Interviewer: What chemical problem does this site pose?

Designer: It is a helical surface where acidic side chains surround leucines and a tryptophan, so a binder must cover greasy patches while accommodating the charges beside them. The target is an ABC transporter C-terminal domain-containing protein from Auritidibacter ignavus, possibly just one domain of it. All the structures and binding effects we discuss are computed predictions, not measurements.

Interviewer: The target sequence is: MAERPAVGNIWPTLADLGSIERKLEKLNTELTELEEKMVAHDQTDFEGLADLTAQVSGLREEIDTKESRWLELLDAVES

The starting binder, a nanobody, is: QVQLQESGGGLVQPGGSLRLSCAASGTISRLLKAGWYRQAPGKERELVASIYRFGSPTYAESVEGRFTISRDNVKNTLYLQMNSLKPEDTAMYYCRDEVRGSWGQGTQVTVSS

Numbering is sequential along each chain, without an antibody scheme. How does the binder sit?

Designer: In its CDR1 loop, Ile28 lies against target Leu74 and Glu78, and Leu32 against Glu21, Leu24 and Trp70. Binder Arg30 and Arg53 form salt bridges with target Glu21, while Tyr52 in CDR2 hydrogen-bonds to target Asn28 and Glu67. From CDR3, Val99 and Arg100 meet target Leu71. Each round is compared with the baseline, the best design so far.

Interviewer: The first round makes p.Leu31Gln and p.Leu32Arg in CDR1. What happens?

Designer: The pair is predicted to destabilize the complex, so the baseline stays. Binder Leu31 only grazes target Trp70, but Leu32 covers the Leu24 and Trp70 patch. The variant has no reliable placement. A charge on that patch may be costly, though the substitutions cannot be separated.

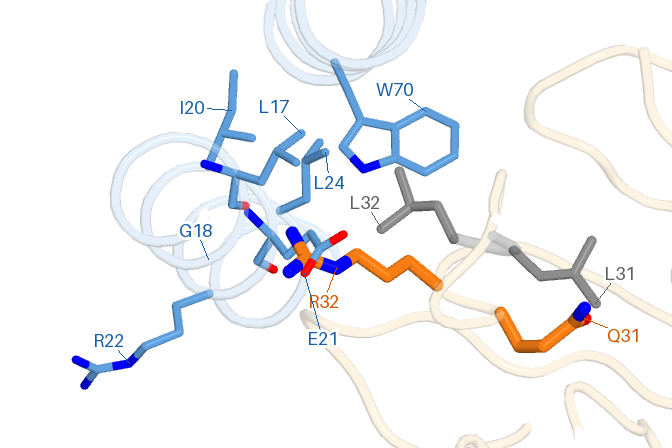
Overlaid p.Leu31Gln and p.Leu32Arg near target Glu21, Leu24 and Trp70, with old side chains gray, new ones orange and target residues blue. In every panel, a dashed line is a polar contact in that particular model; a bond that most other predictions lack is treated as absent in the text.

Interviewer: What about p.Phe54Ser in CDR2?

Designer: The modelled interface improves, and this becomes the baseline. Phe54 rests against target Glu21, whereas serine hydrogen-bonds to Glu25. Binder Tyr52 also reaches Glu25 but loses its bond to Glu67, and Arg30 leaves Trp70. The rigid ring may be an awkward fit among these glutamates.

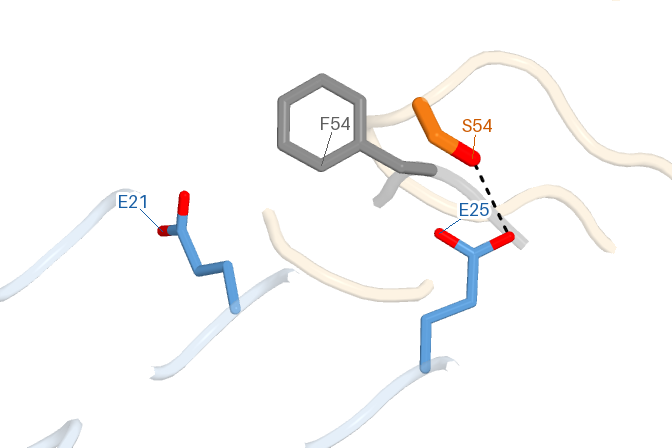
The p.Phe54Ser site with target Glu21 and Glu25.

Interviewer: And p.Lys33Arg in CDR1 with p.Ser54Leu?

Designer: This variant is predicted to bind more tightly, and both substitutions carry forward. Lys33 has no steady partner, but arginine, with its longer reach, forms a salt bridge with target Glu67. Leu54 trades the serine's hydrogen bond for contact along target Glu21, Arg22 and Glu25, whose stems offer nonpolar surface. Binder Arg30 regains Trp70, and Tyr52 leaves Glu25 for Leu24 and bonds to Glu67 again. Either substitution could drive the gain.

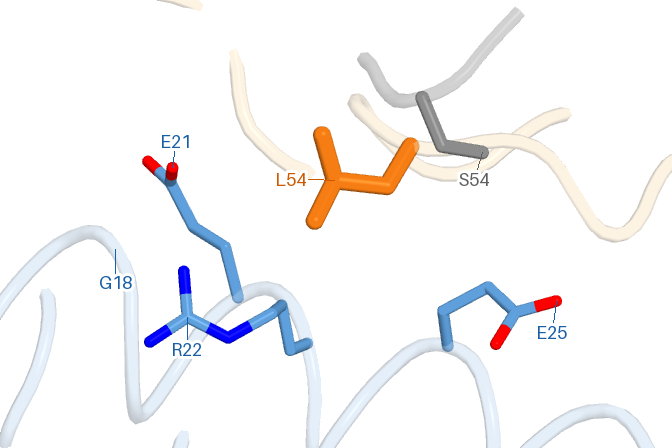
The p.Ser54Leu site with target Glu21, Arg22 and Glu25.

Interviewer: How does p.Leu54Met compare?

Designer: It is expected to hurt, so leucine stays. Methionine keeps only target Glu25. Binder Arg53 also loses its salt bridge to Glu21, and Ser56 its backbone hydrogen bond to target Asn28. A flexible, unbranched chain may brace this loop less well.

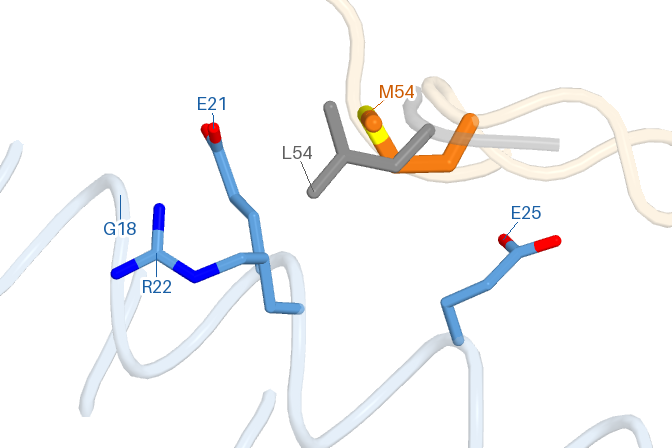
The p.Leu54Met site with target Glu21, Arg22 and Glu25.

Interviewer: Next come p.Leu32Thr and, in CDR3, p.Val99Thr.

Designer: The modelled interface deteriorates sharply, and neither is kept. Baseline Leu32 touches target Glu21, Leu24, Glu67 and Trp70, while Val99 meets Leu71. The variant's position is uncertain, but adding hydroxyls at both sites plausibly weakens the nonpolar contact.

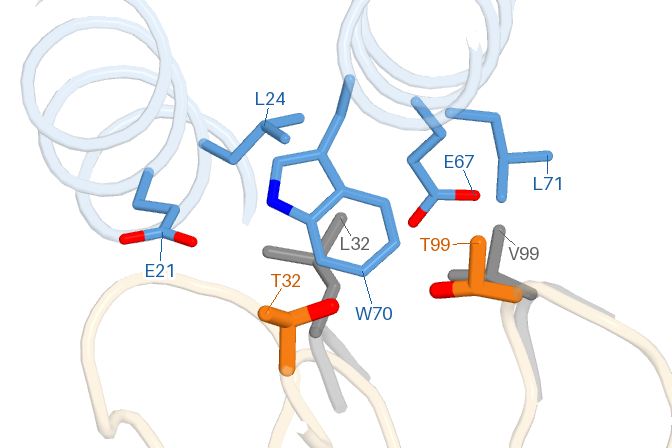
Overlaid p.Leu32Thr and p.Val99Thr near target Leu24, Trp70 and Leu71.

Interviewer: What follows from p.Arg33Glu, p.Tyr52Phe, p.Ser56Thr and p.Pro57Thr?

Designer: Together they are predicted to destabilize the complex severely and are dropped. No dependable arrangement emerges. Baseline Arg33 and Tyr52 both bond to target Glu67, Ser56 bonds to Asn28 and Thr29, and Pro57 has no steady contact. Reversing the charge and removing the tyrosine hydroxyl could leave Glu67 repelled and unpartnered.

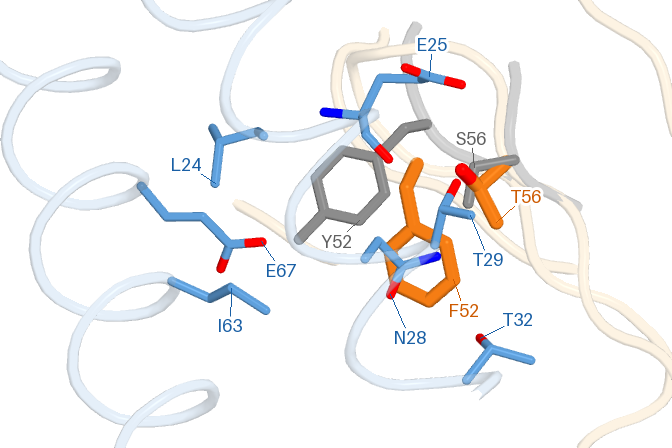
Overlaid p.Tyr52Phe and p.Ser56Thr near target Asn28, Thr29 and Glu67.

Interviewer: How about p.Ile28Phe, p.Leu32Lys, p.Tyr52Phe and p.Val99Ile?

Designer: That set is predicted to bind far more weakly and is discarded. It alters the binder's contacts with target Leu74, Trp70, Glu67 and Leu71 at once, and the model cannot place it with confidence. Lysine on the nonpolar patch is one suspect, alongside added bulk and the missing hydroxyl.

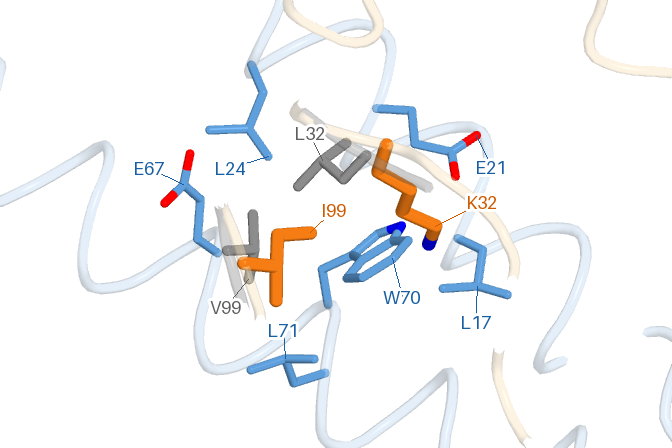
Overlaid p.Leu32Lys and p.Val99Ile near target Leu24, Trp70 and Leu71.

Interviewer: What do p.Arg30Trp and p.Arg33Tyr do in CDR1?

Designer: They are expected to hurt badly, so the baseline holds. The arginines pair with target Glu21 and Glu67 respectively, and Arg30 also lies along Trp70 and Leu74. The variant has no trustworthy orientation. Neutral rings cannot form salt bridges, which may matter on so acidic a surface.

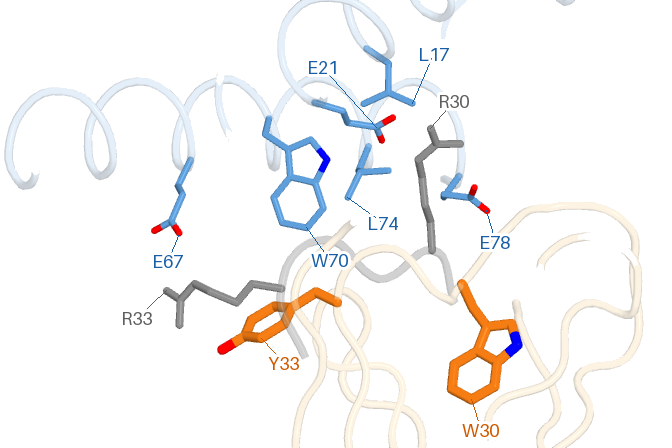
The p.Arg30Trp and p.Arg33Tyr sites with target Glu21, Glu67 and Trp70.

Interviewer: And p.Leu32Phe with p.Arg33Ala?

Designer: The modelled interface deteriorates greatly, and the pair is set aside. Alanine cannot reach target Glu67 as arginine does, and phenylalanine may crowd the space leucine fills beside Trp70. With the binding geometry unresolved, both explanations remain inferences.

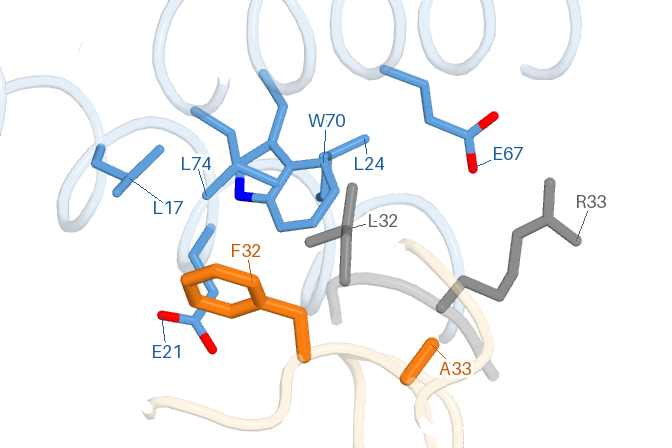
The p.Leu32Phe and p.Arg33Ala sites with target Leu24, Glu67 and Trp70.

Interviewer: What does p.Val99Thr do alone?

Designer: It is predicted to destabilize the complex, so valine stays. Threonine keeps target Leu71 and adds Trp70, but binder Leu32 loses Glu21 and Ser56 loses its hydrogen bonds to target Asn28. The cost seems to arise away from the substitution, perhaps through a small change in seating.

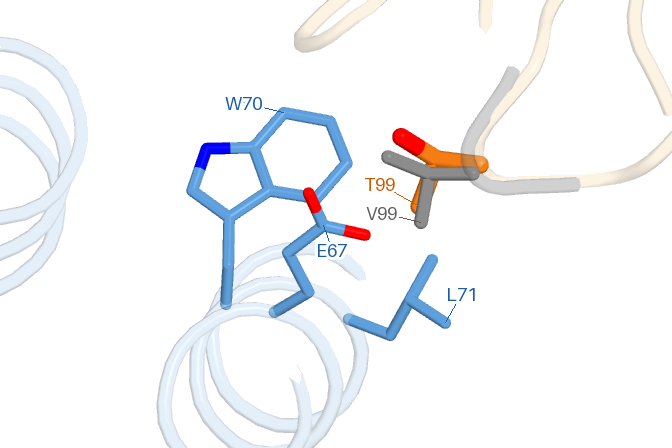
The p.Val99Thr site with target Glu67, Trp70 and Leu71.

Interviewer: Now take p.Arg30Lys, p.Arg53Glu, p.Pro57Ala and p.Val99Thr together.

Designer: The combination is predicted to stabilize the complex and becomes the baseline. The binder shifts, giving up its salt bridges to target Glu21. Lys30 only brushes Glu21 and Trp70, while Glu53 lies against target Asn28 with a backbone hydrogen bond. Ala57, like proline, has no steady partner, and Thr99 moves from Leu71 to Glu67 and Trp70.

Elsewhere, binder Arg33 gains a salt bridge with Asp64, Gln1 a backbone hydrogen bond with Glu78, and Tyr52 contact with target Leu31. Binder Leu32 and Tyr52 both leave Leu24, and Leu32 leaves Glu21 too. Releasing Glu21 may permit a better seating, but no single substitution earns the credit. Threonine is unfavorable alone in the previous round, so context appears to matter.

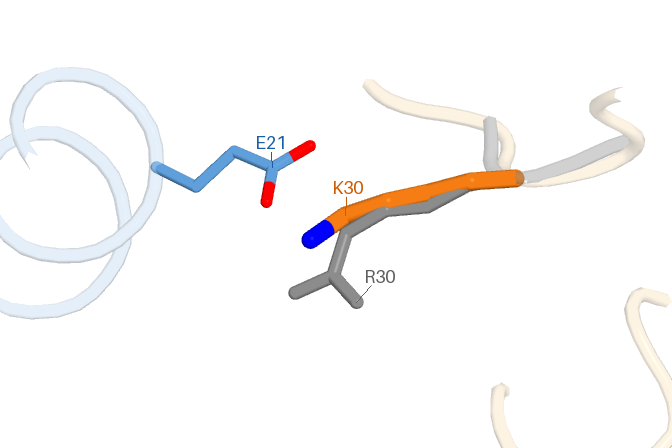
The p.Arg30Lys site near target Glu21, with the old binder laid onto the new pose.

Interviewer: From there, what about p.Leu32Thr?

Designer: It is predicted to bind much more weakly, and leucine is retained. Leu32 now sits against target Glu67 and Trp70, and the variant finds no convincing placement. Here the effect is isolated: threonine is probably too short and polar to cover the tryptophan.

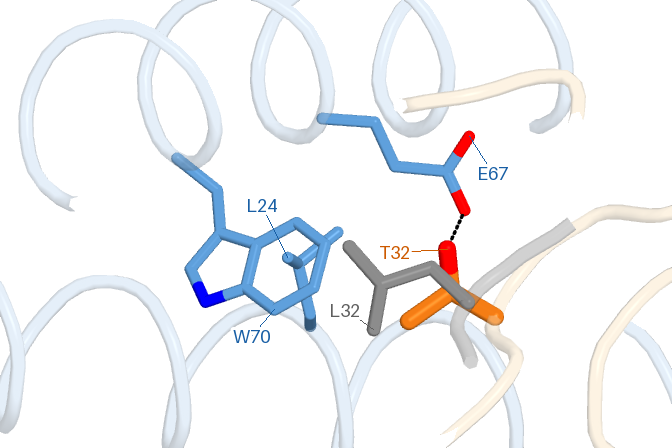
The p.Leu32Thr site with target Leu24, Glu67 and Trp70.

Interviewer: And p.Tyr52Asp in CDR2?

Designer: This is expected to hurt severely, so tyrosine stays. Its ring lies against target Leu31, Arg60 and Ile63. The variant cannot be positioned reliably, but aspartate would remove that broad surface and bring negative charge near target Asp64 and Glu67.

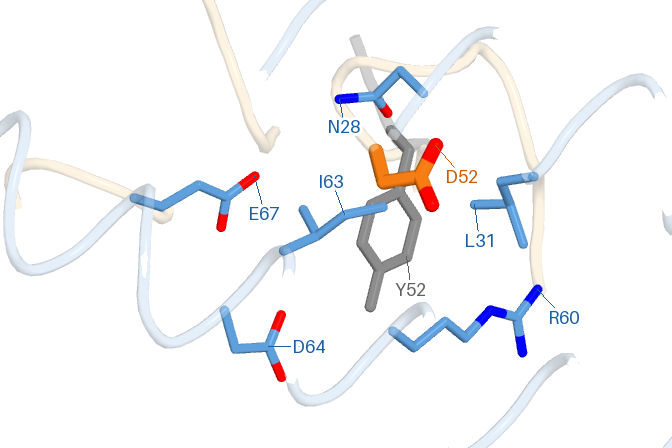
Overlaid p.Tyr52Asp near target Leu31, Arg60, Ile63, Asp64 and Glu67.

Interviewer: What comes of p.Leu32Thr with p.Leu54Gly?

Designer: The modelled interface deteriorates drastically, leaving the baseline unchanged. Leu54 now rests on target Asn28 and Thr29, and glycine has no side chain to offer them. The variant's placement is unclear, and since p.Leu32Thr alone carries a large predicted penalty, glycine's share is unknown.

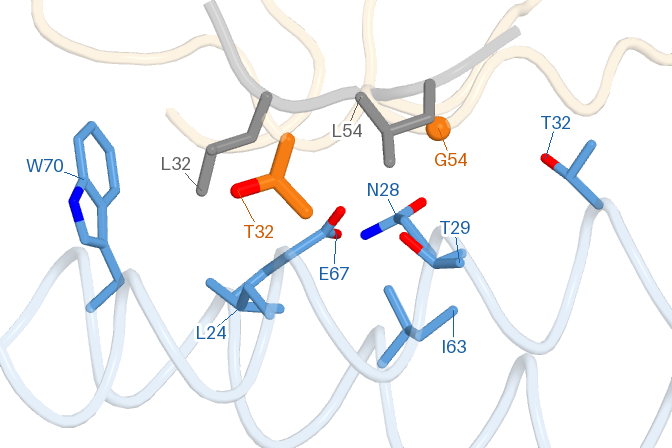
Overlaid p.Leu54Gly and p.Leu32Thr near target Asn28, Thr29 and Trp70.

Interviewer: How do p.Ile28Phe and p.Tyr52Trp fare?

Designer: They are predicted to destabilize the complex strongly and are not kept. Binder Ile28 fits against target Leu74 and Glu78, and Tyr52 against Leu31, Arg60 and Ile63. The larger rings may overfill these spaces, although no well-defined complex is available to show it.

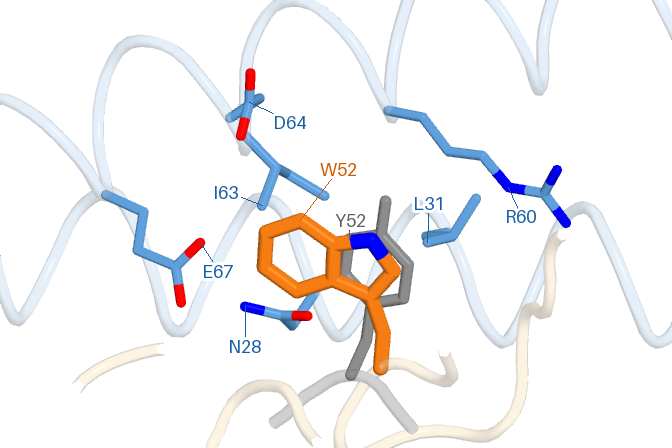
The p.Tyr52Trp site with target Leu31, Arg60 and Ile63.

Interviewer: What about p.Ile28Asn, p.Leu54Ile, p.Thr99Leu and p.Arg100Glu?

Designer: Expect them to hurt heavily; the baseline stands. Binder Ile28 and Arg100 cover target Leu74, with Arg100 also reaching Leu71, so shorter polar replacements could expose that patch. The other substitutions reshape contacts with target Asn28, Thr29, Glu67 and Trp70. The variant's orientation is in doubt, and the cause cannot be assigned.

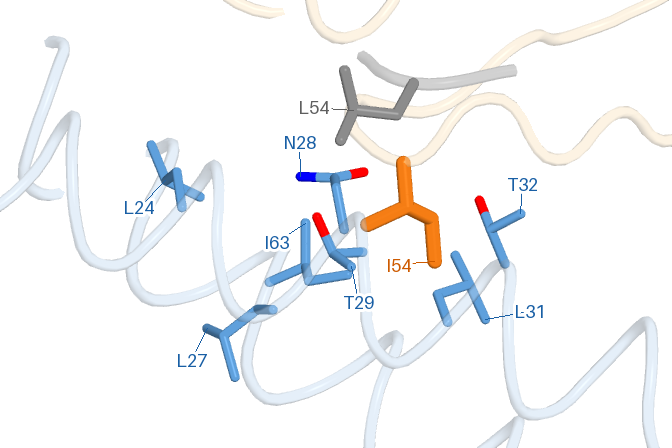
Overlaid p.Leu54Ile near target Asn28, Thr29 and Thr32.

Interviewer: And p.Ile28Lys with p.Tyr52His?

Designer: The pair is predicted to bind far more weakly and is dropped, again without a credible placement. Lysine might pair with target Glu78, but it replaces a branched hydrophobe against Leu74. Histidine offers less nonpolar surface than tyrosine to target Leu31 and Ile63. Either could contribute.

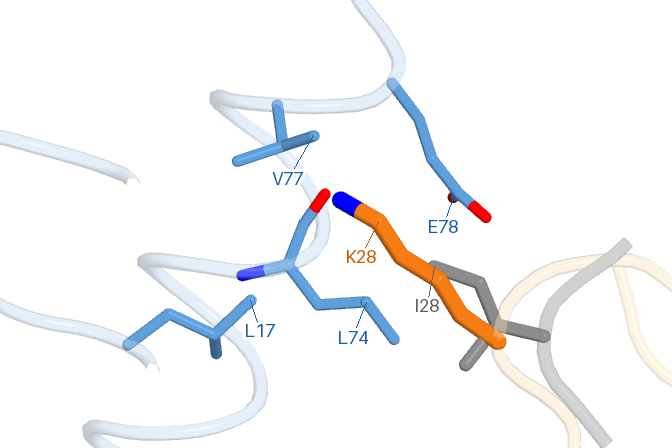
Overlaid p.Ile28Lys near target Leu74, Val77 and Glu78.

Interviewer: Which design is best overall?

Designer: The baseline from round eleven. Relative to the start it carries p.Arg30Lys, p.Lys33Arg, p.Arg53Glu, p.Phe54Leu, p.Pro57Ala and p.Val99Thr. It is predicted to bind far more tightly, though confidence in its interface is only moderate.

Its sequence is: QVQLQESGGGLVQPGGSLRLSCAASGTISKLLRAGWYRQAPGKERELVASIYELGSATYAESVEGRFTISRDNVKNTLYLQMNSLKPEDTAMYYCRDETRGSWGQGTQVTVSS

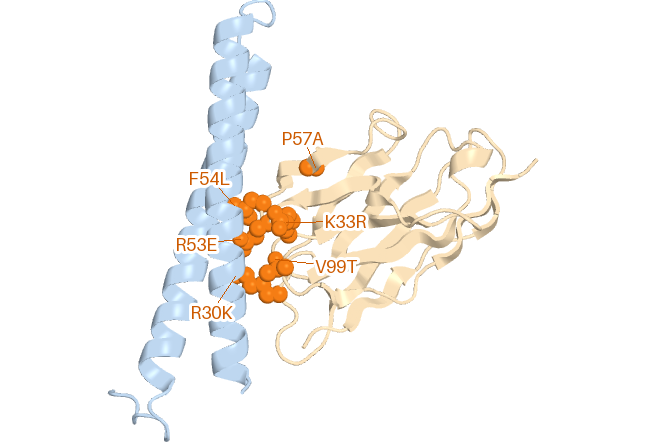
The whole final complex, with the target pale blue, the binder pale orange and side chains that differ from the start as orange spheres.

Interviewer: So what does this target want from a binder?

Designer: The predictions favor well-fitted nonpolar side chains with a positive charge placed beside them. The clearest cases are binder Leu32 against target Trp70 and Tyr52 against target Leu31, Arg60 and Ile63. Binder Arg33 supplies the charge for Asp64 and Glu67, while Ile28 and Arg100 cover the Leu74 region, though these positions are only varied in combinations.

Around that core, the favored design sets Glu53 and Leu54 against target Asn28, Ser56 in hydrogen bonds with target Glu35 and Arg60, and Thr99 beside Trp70. Salt bridges to Glu21 appear dispensable once the binder shifts.

The predictions argue against shortening Leu32 to a polar residue or making position 52 acidic. More tentatively, they disfavor removing the charge at 33, putting charge at 28 or 32, and adding bulkier rings at 28, 32 or 52.